Mutating a nanobody against haloacid dehalogenase

The target is haloacid dehalogenase: MDDPGATVPDDAVPAAAAGGPRIVLFDFDGVITVADSFDLFMRERYSGMGRKLLLLPALPWLALVRPFSWRAAVRTVVHVGLLGLDERRYREQALGFAGRLVRRPKQFQRDALQALRRHQVEGDRVIVVTGCERILARGLLDELGLPEVELVASELAPGWLGMRVRRHNIGQRKLQSLAEAGVARWDRAYGDSALDIPMLREAAEPVLVNGSPKLCKQVERALGRSVERVAWY

The starting nanobody, numbered sequentially like the target: QVQLVESGGGLVQAGGSLRLSCAASGFTDEPFYQAWYRQAPGKEREWVAAIYLGNGNIKYADSVKGRFTISRDNAKNTVYLQMNSLKPEDTAVYYCYVDSDSPYWGQGTQVTVSA

Structure prediction before any mutation:
Amino acid sequence: MDDPGATVPDDAVPAAAAGGPRIVLFDFDGVITVADSFDLFMRERYSGMGRKLLLLPALPWLALVRPFSWRAAVRTVVHVGLLGLDERRYREQALGFAGRLVRRPKQFQRDALQALRRHQVEGDRVIVVTGCERILARGLLDELGLPEVELVASELAPGWLGMRVRRHNIGQRKLQSLAEAGVARWDRAYGDSALDIPMLREAAEPVLVNGSPKLCKQVERALGRSVERVAWY
Amino acid sequence: QVQLVESGGGLVQAGGSLRLSCAASGFTDEPFYQAWYRQAPGKEREWVAAIYLGNGNIKYADSVKGRFTISRDNAKNTVYLQMNSLKPEDTAVYYCYVDSDSPYWGQGTQVTVSA
């Protein structure tokens, strides 16, 4: 028997029909993109010897902190990778990378773009909500023919040694960022990971993209209802 | 390999017309979205018009409604942008864009509208 509690909330359906456009949220990495775009950008930053050598003084810190705080370790790697970049240079590097990434084969999921375009045809308000950094994410969206799509993303800020993480837009923080942007409810949300559970829980129609059976059970348990699954490529 | 070949750009006086073409070939998957974008010097790339191939819907940016017409020749897999009543602010590089198995961009064709 289907779970009756998994039905779309009544307000989601009437709001789409009567009260204005449906609001549809897309996670970016793992939904629109195949891999973590900012991670790929950072790997390119470290492809030369210079950035690798800049990490050497940080290795004792990384060895100490990694077992206790993965986030602190990642932040250290990010800050070293961005050392010496002011906002203008960061923008140039990120936008250049966006152009190169789009031209690589199999970096984006056709079915995700197709679904997004269908929502646009239907008049839905589409918002991309991502842990990827804003300038890079905007650059990628521009290269995907979505230069005007609404974006809620992670942020860097200038520091005296280079760009530094100001906001990491994942998990519960996505809800806070959406509220700050004036988005208090949404009708449909596409996510790919457990980090998307807060965004998915609040959607009338949560959708899990390419989730394993184990992840699907985890998400459905957290939401207390069944979740639509799609296999996108 | 996928190829997008734009043509039809050039110099024209205000009030004139141009017809842009974008011939597309080499797709492994059927395209589902074809569009034109433009970028003026010093400005961000801007969406102009699109055809959503699944249902045939056509959409235009407000700045070009009533002046531009997008169309498609399915037999030739070619998208056209008929640009009428051209204004100097339409001056830009016009890019063809196609969604298929991946996003694809053309090289761009220059359109210059003189006063």

All structures and binding effects here come from computation, not measurement.

Q: The first candidate changes the binder's N to L at position 57 in CDR2 and P to L at position 103 in CDR3. N57 rests against target V121, and P103 against target V102, F108 and L144. Does this cost us any binding?

A: Yes, predicted binding falls sharply, and the model cannot place the binder reliably. Leucine suits greasy surfaces in principle, but its shape may fit poorly at either site. The starting design remains the running best.

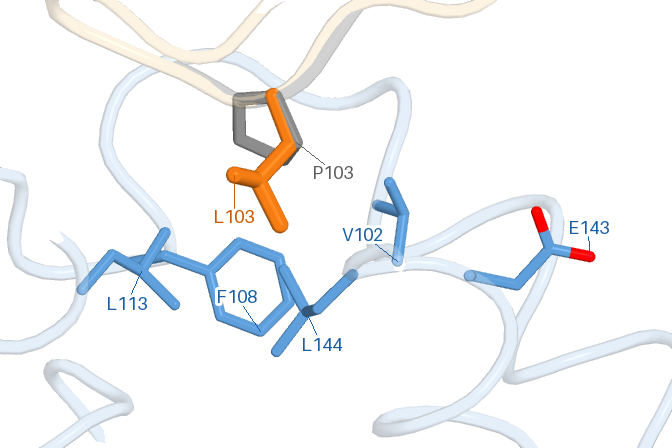
P to L at position 103, overlaid on the earlier pose near target V102, F108 and L144, with the old side chain gray, the new one orange and target residues blue. Here and below, any dashes link polar atoms that lie close in one sampled model; the description keeps to bonds found in a majority of the models.

Q: Take N to S at position 57, beside target V121, and D to V at position 99 in CDR3, where D99 forms a salt bridge with target R117. Would you estimate that this improves, impairs or maintains binding?

A: It likely impairs binding severely, and the pose is uncertain. Valine cannot pair with arginine's positive charge, a plausible cause, though neither mutation is tested alone.

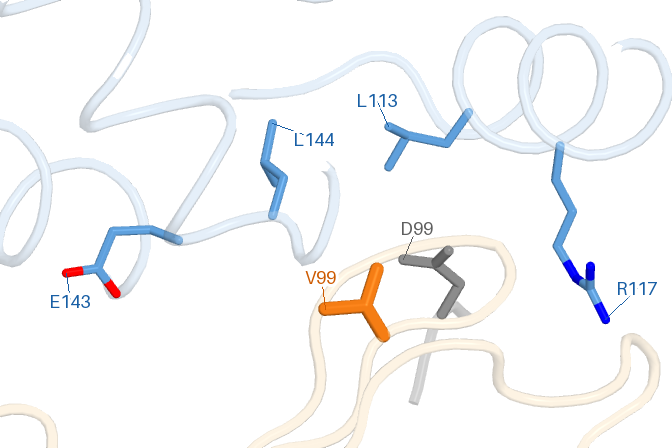
D to V at position 99, near target L113 and R117.

Q: This candidate has Y to W at position 33 in CDR1 and Y to S at position 97 in CDR3. Y33 leans on target R117. Y97 hydrogen-bonds to target R117 and the L144 backbone, and lies against L144 and G145. What is the expected affinity change?

A: A large predicted decrease, with no trustworthy pose. Serine is probably too short to replace tyrosine's ring and distant hydroxyl, and tryptophan may add crowding.

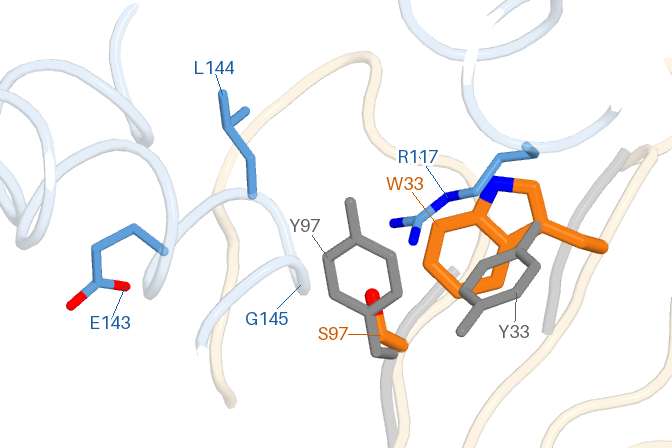
Y to W at position 33 and Y to S at position 97, overlaid on the earlier pose near target R117, L144 and G145.

Q: Consider D to M at position 99 and D to E at position 101, both in CDR3. D99 pairs with target R117, while D101 only grazes target R110. Is binding preserved?

A: No, predicted binding is greatly reduced. M99 meets target L113 but forms no salt bridge, and E101 still just brushes R110. Binder Y33 gains a hydrogen bond to R117 as Y97 loses its own. A hydrophobic contact seems a poor exchange for the charge pair.

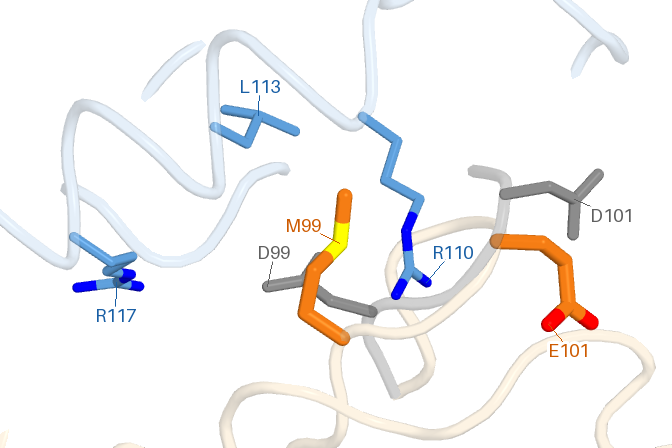
D to M at position 99 and D to E at position 101, near target R110, L113 and R117.

Q: Here we have D to E at position 99, the partner of target R117, and P to F at position 103, which contacts target V102, F108 and L144. Does this candidate bind more tightly than the running best?

A: No; modelled binding is far weaker, and the binder's placement is doubtful. Glutamate keeps the negative charge, so suspicion leans toward phenylalanine, which may be too bulky for proline's spot.

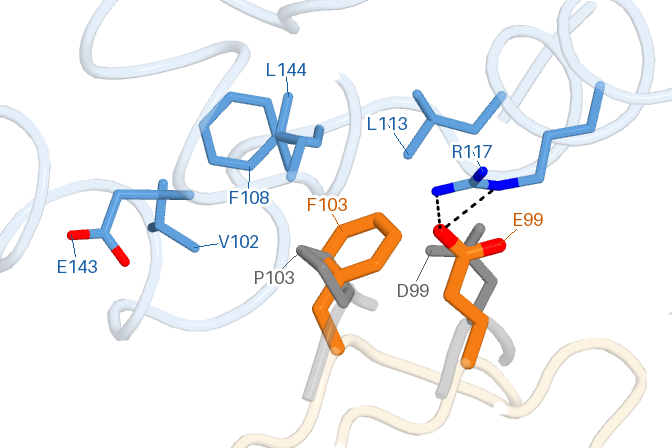
P to F at position 103 and D to E at position 99, near target F108, R117 and L144.

Q: N57 touches target V121, and D101 skims target R110. Weaker or stronger: the binder with N to S at position 57 and D to A at position 101?

A: Much weaker in the prediction, with no dependable pose. These modest contacts do not explain the drop, though D101 might help shape CDR3 or attract the nearby arginine.

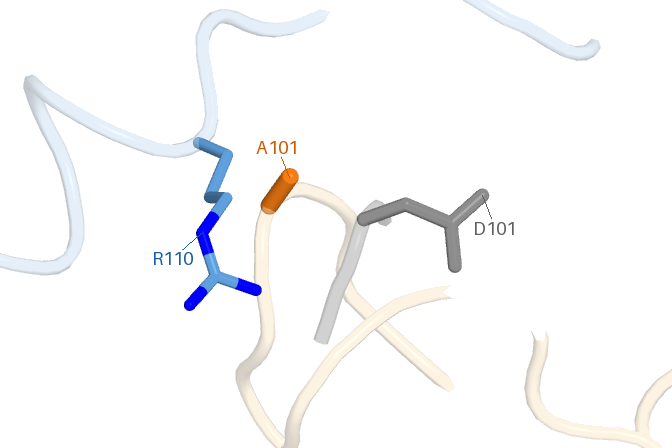
D to A at position 101, overlaid on the earlier pose near target R110.

Q: Now take F to W at position 32 in CDR1 and P to V at position 103. F32 nestles among target R110, L113, Q114 and R117, while P103 meets target V102, F108 and L144. Do these mutations cost us binding?

A: Yes, much of the predicted binding is lost, and the pose is unresolved. Valine is close to proline in size, whereas tryptophan's double ring may overfill its helical site. The pair cannot settle the blame.

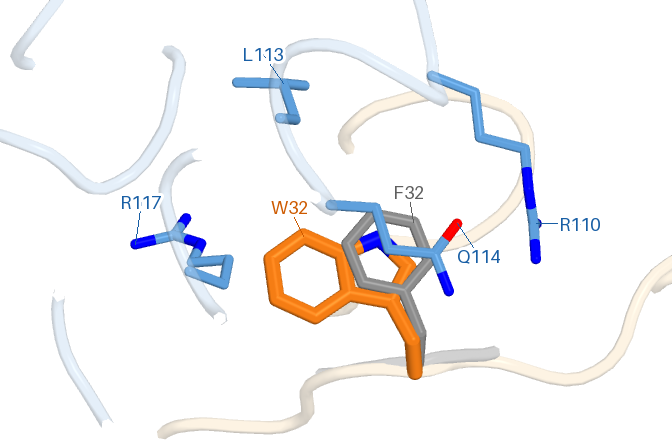
F to W at position 32, overlaid on the earlier pose near target R110, L113, Q114 and R117.

Q: This candidate has Q to T at position 34 in CDR1 and N to S at position 55 in CDR2. Q34 has no consistent target contact, and N55 only brushes target V121. In your estimate, is binding improved, impaired or maintained?

A: Likely impaired, and heavily, with no reliable placement. The contacts offer no explanation; either residue might support the binder's own shape.

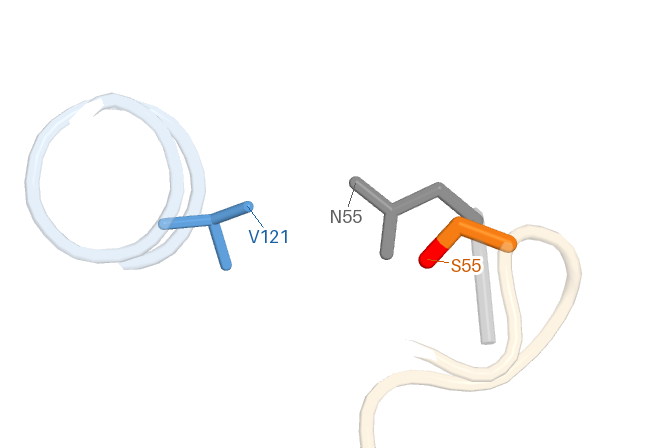
N to S at position 55, overlaid on the earlier pose near target V121.

Q: Consider N to S at position 57, against target V121, with S to N at position 102 in CDR3, where S102 scarcely reaches target K106. What affinity change is expected?

A: A predicted increase. S57 keeps the V121 contact, and N102 hydrogen-bonds to the K106 backbone, probably because its amide reaches farther than serine's hydroxyl. Neither mutation can take sole credit, but S57 is evidently tolerable with this partner. Both are carried forward in the new running best.

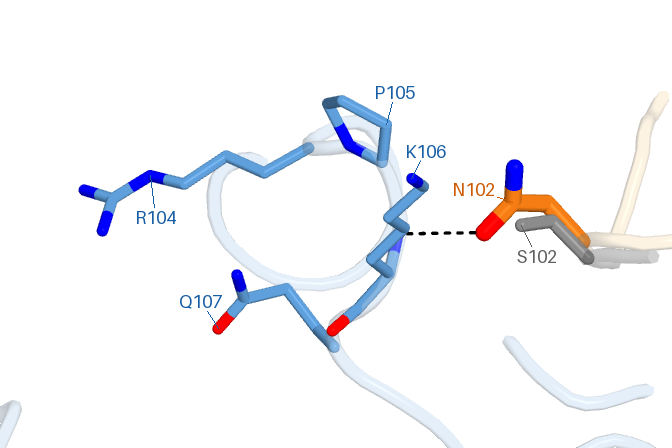
S to N at position 102, near target R104, P105, K106 and Q107.

Q: To that design, add F to L at position 32 and N to L at position 55. F32 now lies against target R110, L113 and Q114, and N55 grazes target V121. Is binding preserved?

A: No, it is predicted to drop steeply, and the pose is unclear. Leucine remains hydrophobic but lacks the flat ring that may suit the site around F32. L55 could also contribute.

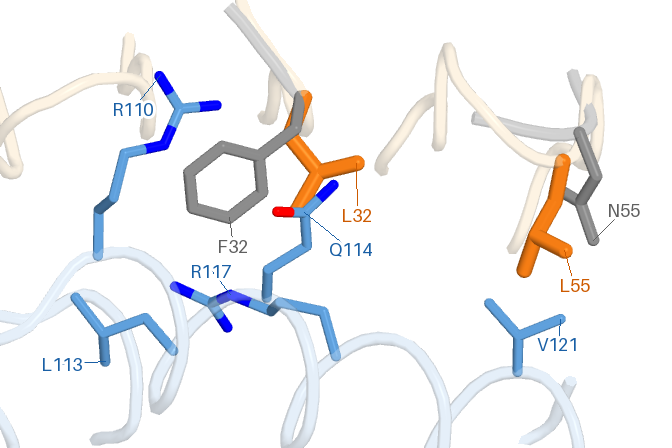
F to L at position 32 and N to L at position 55, overlaid on the earlier pose near target R110, L113, Q114 and V121.

Q: Take F to N at position 32 and Y to I at position 97. F32 contacts target R110, L113 and Q114. Y97 covers target L144 and G145, with hydrogen bonds to R117 and the L144 backbone. Is binding tighter than for the running best?

A: No; computed binding is far weaker, with no convincing pose. Two aromatic surfaces disappear together, and isoleucine's side chain cannot hydrogen-bond, so either loss could be responsible.

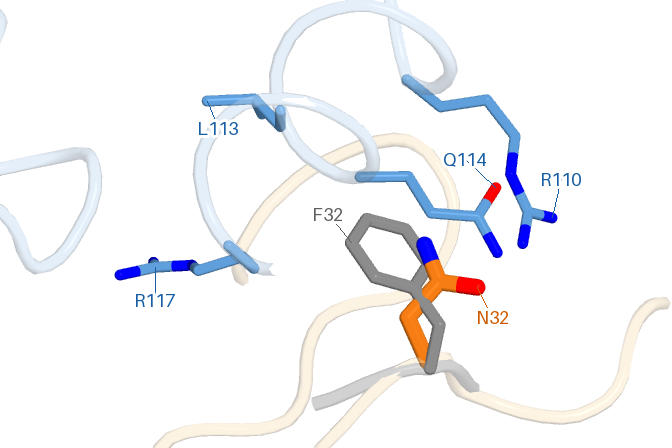
F to N at position 32, overlaid on the earlier pose near target R110, L113 and Q114.

Q: N55 lightly touches target V121, and P103 now rests on target F108 and L144. Weaker or stronger: the binder with N to L at position 55 and P to I at position 103?

A: Far weaker, as modelled, and the placement is uncertain. Isoleucine may be too large here, like leucine and phenylalanine, but L55 also appears in an earlier poor candidate.

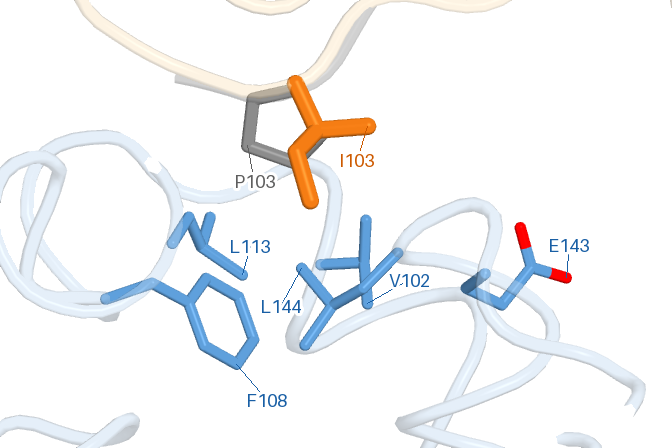
P to I at position 103, overlaid on the earlier pose near target V102, F108 and L144.

Q: This candidate has D to E at position 99, which pairs with target R117, and P to V at position 103, against target F108 and L144. Does that cost us any binding?

A: No, it gains predicted binding. E99 keeps the salt bridge and also reaches target L113, while V103 retains the F108 and L144 contacts. The gain comes despite losing two hydrogen bonds, binder Y97 to target R117 and binder N102 to the target K106 backbone. Glutamate's extra length and valine's compactness plausibly fit well together. Each appears earlier in a poor candidate, with a bulky aromatic partner mutation and without S57 and N102, so context seems to matter. Both join the running best.

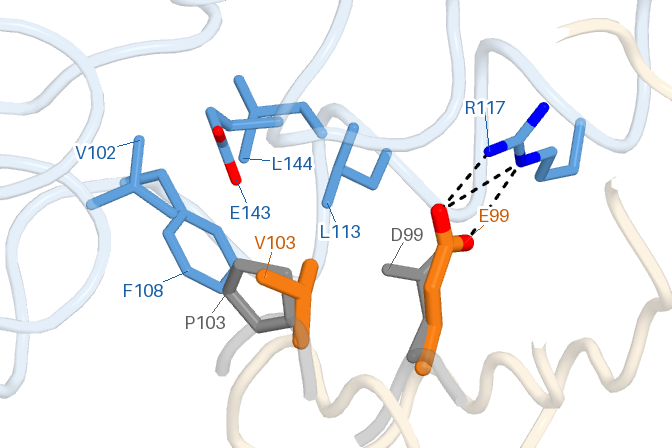
P to V at position 103 and D to E at position 99, near target F108, L113, R117 and L144.

Q: Now take F to H at position 32, beside target R110, L113 and Q114, and E to T at position 99, which touches target L113 and pairs with R117. Do you estimate improved, impaired or maintained binding?

A: Likely much impaired, with no credible pose. Threonine is short and uncharged, and histidine is more polar than phenylalanine; either could undermine the contact with the helix.

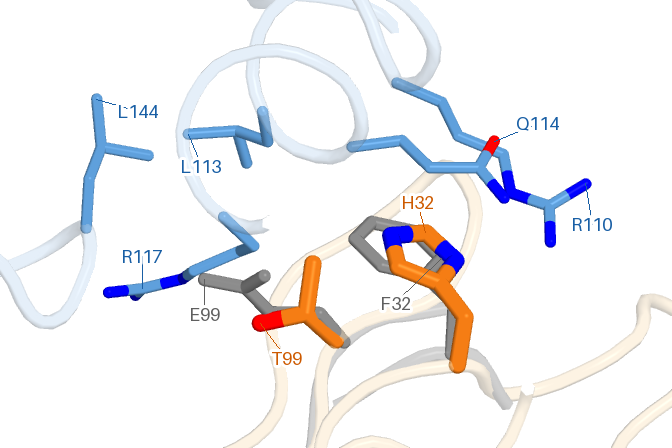
F to H at position 32 and E to T at position 99, overlaid on the earlier pose near target R110, L113, Q114 and R117.

The best design overall carries S57, E99, N102 and V103. It has a confidently modelled interface and is predicted to bind far better than the start.

Its sequence: QVQLVESGGGLVQAGGSLRLSCAASGFTDEPFYQAWYRQAPGKEREWVAAIYLGNGSIKYADSVKGRFTISRDNAKNTVYLQMNSLKPEDTAVYYCYVESDNVYWGQGTQVTVSA

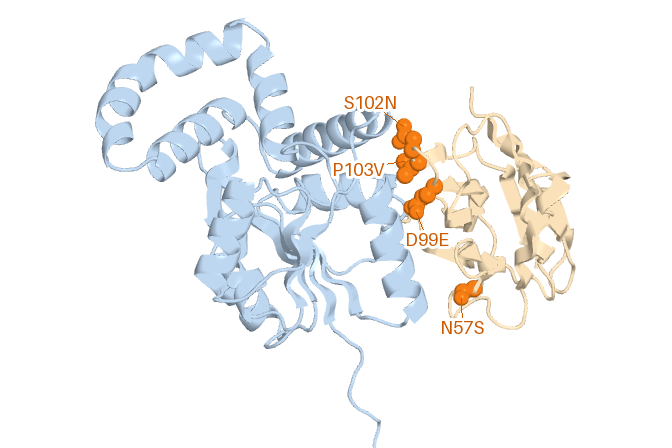
The final complex, with the target pale blue, the binder pale orange and side chains that differ from the start as orange spheres.

The predictions favor acidic binder residues facing the target's arginines: D29 for R110, and an acid at position 99 for R117, with glutamate also reaching L113. They favor keeping F32 against target R110, L113 and Q114, and Y33 against R117. Binder Y37, Y97 and W105 cover the target's E143 to P147 stretch and hydrogen-bond to its backbone, while binder S100 makes a backbone hydrogen bond with target R110.

At the edges, binder Y52 and the small S57 meet target V121, with Y52 also hydrogen-bonding to Q120. Target F108 takes binder N102 and a compact hydrophobic residue at position 103, which also touches L144.

The predictions argue against neutralizing binder position 99, replacing F32 or Y97, or going larger than valine at position 103. Even lightly engaged N55 and D101 seem risky to change. Because every mutation comes in a pair, these remain inferences about individual positions.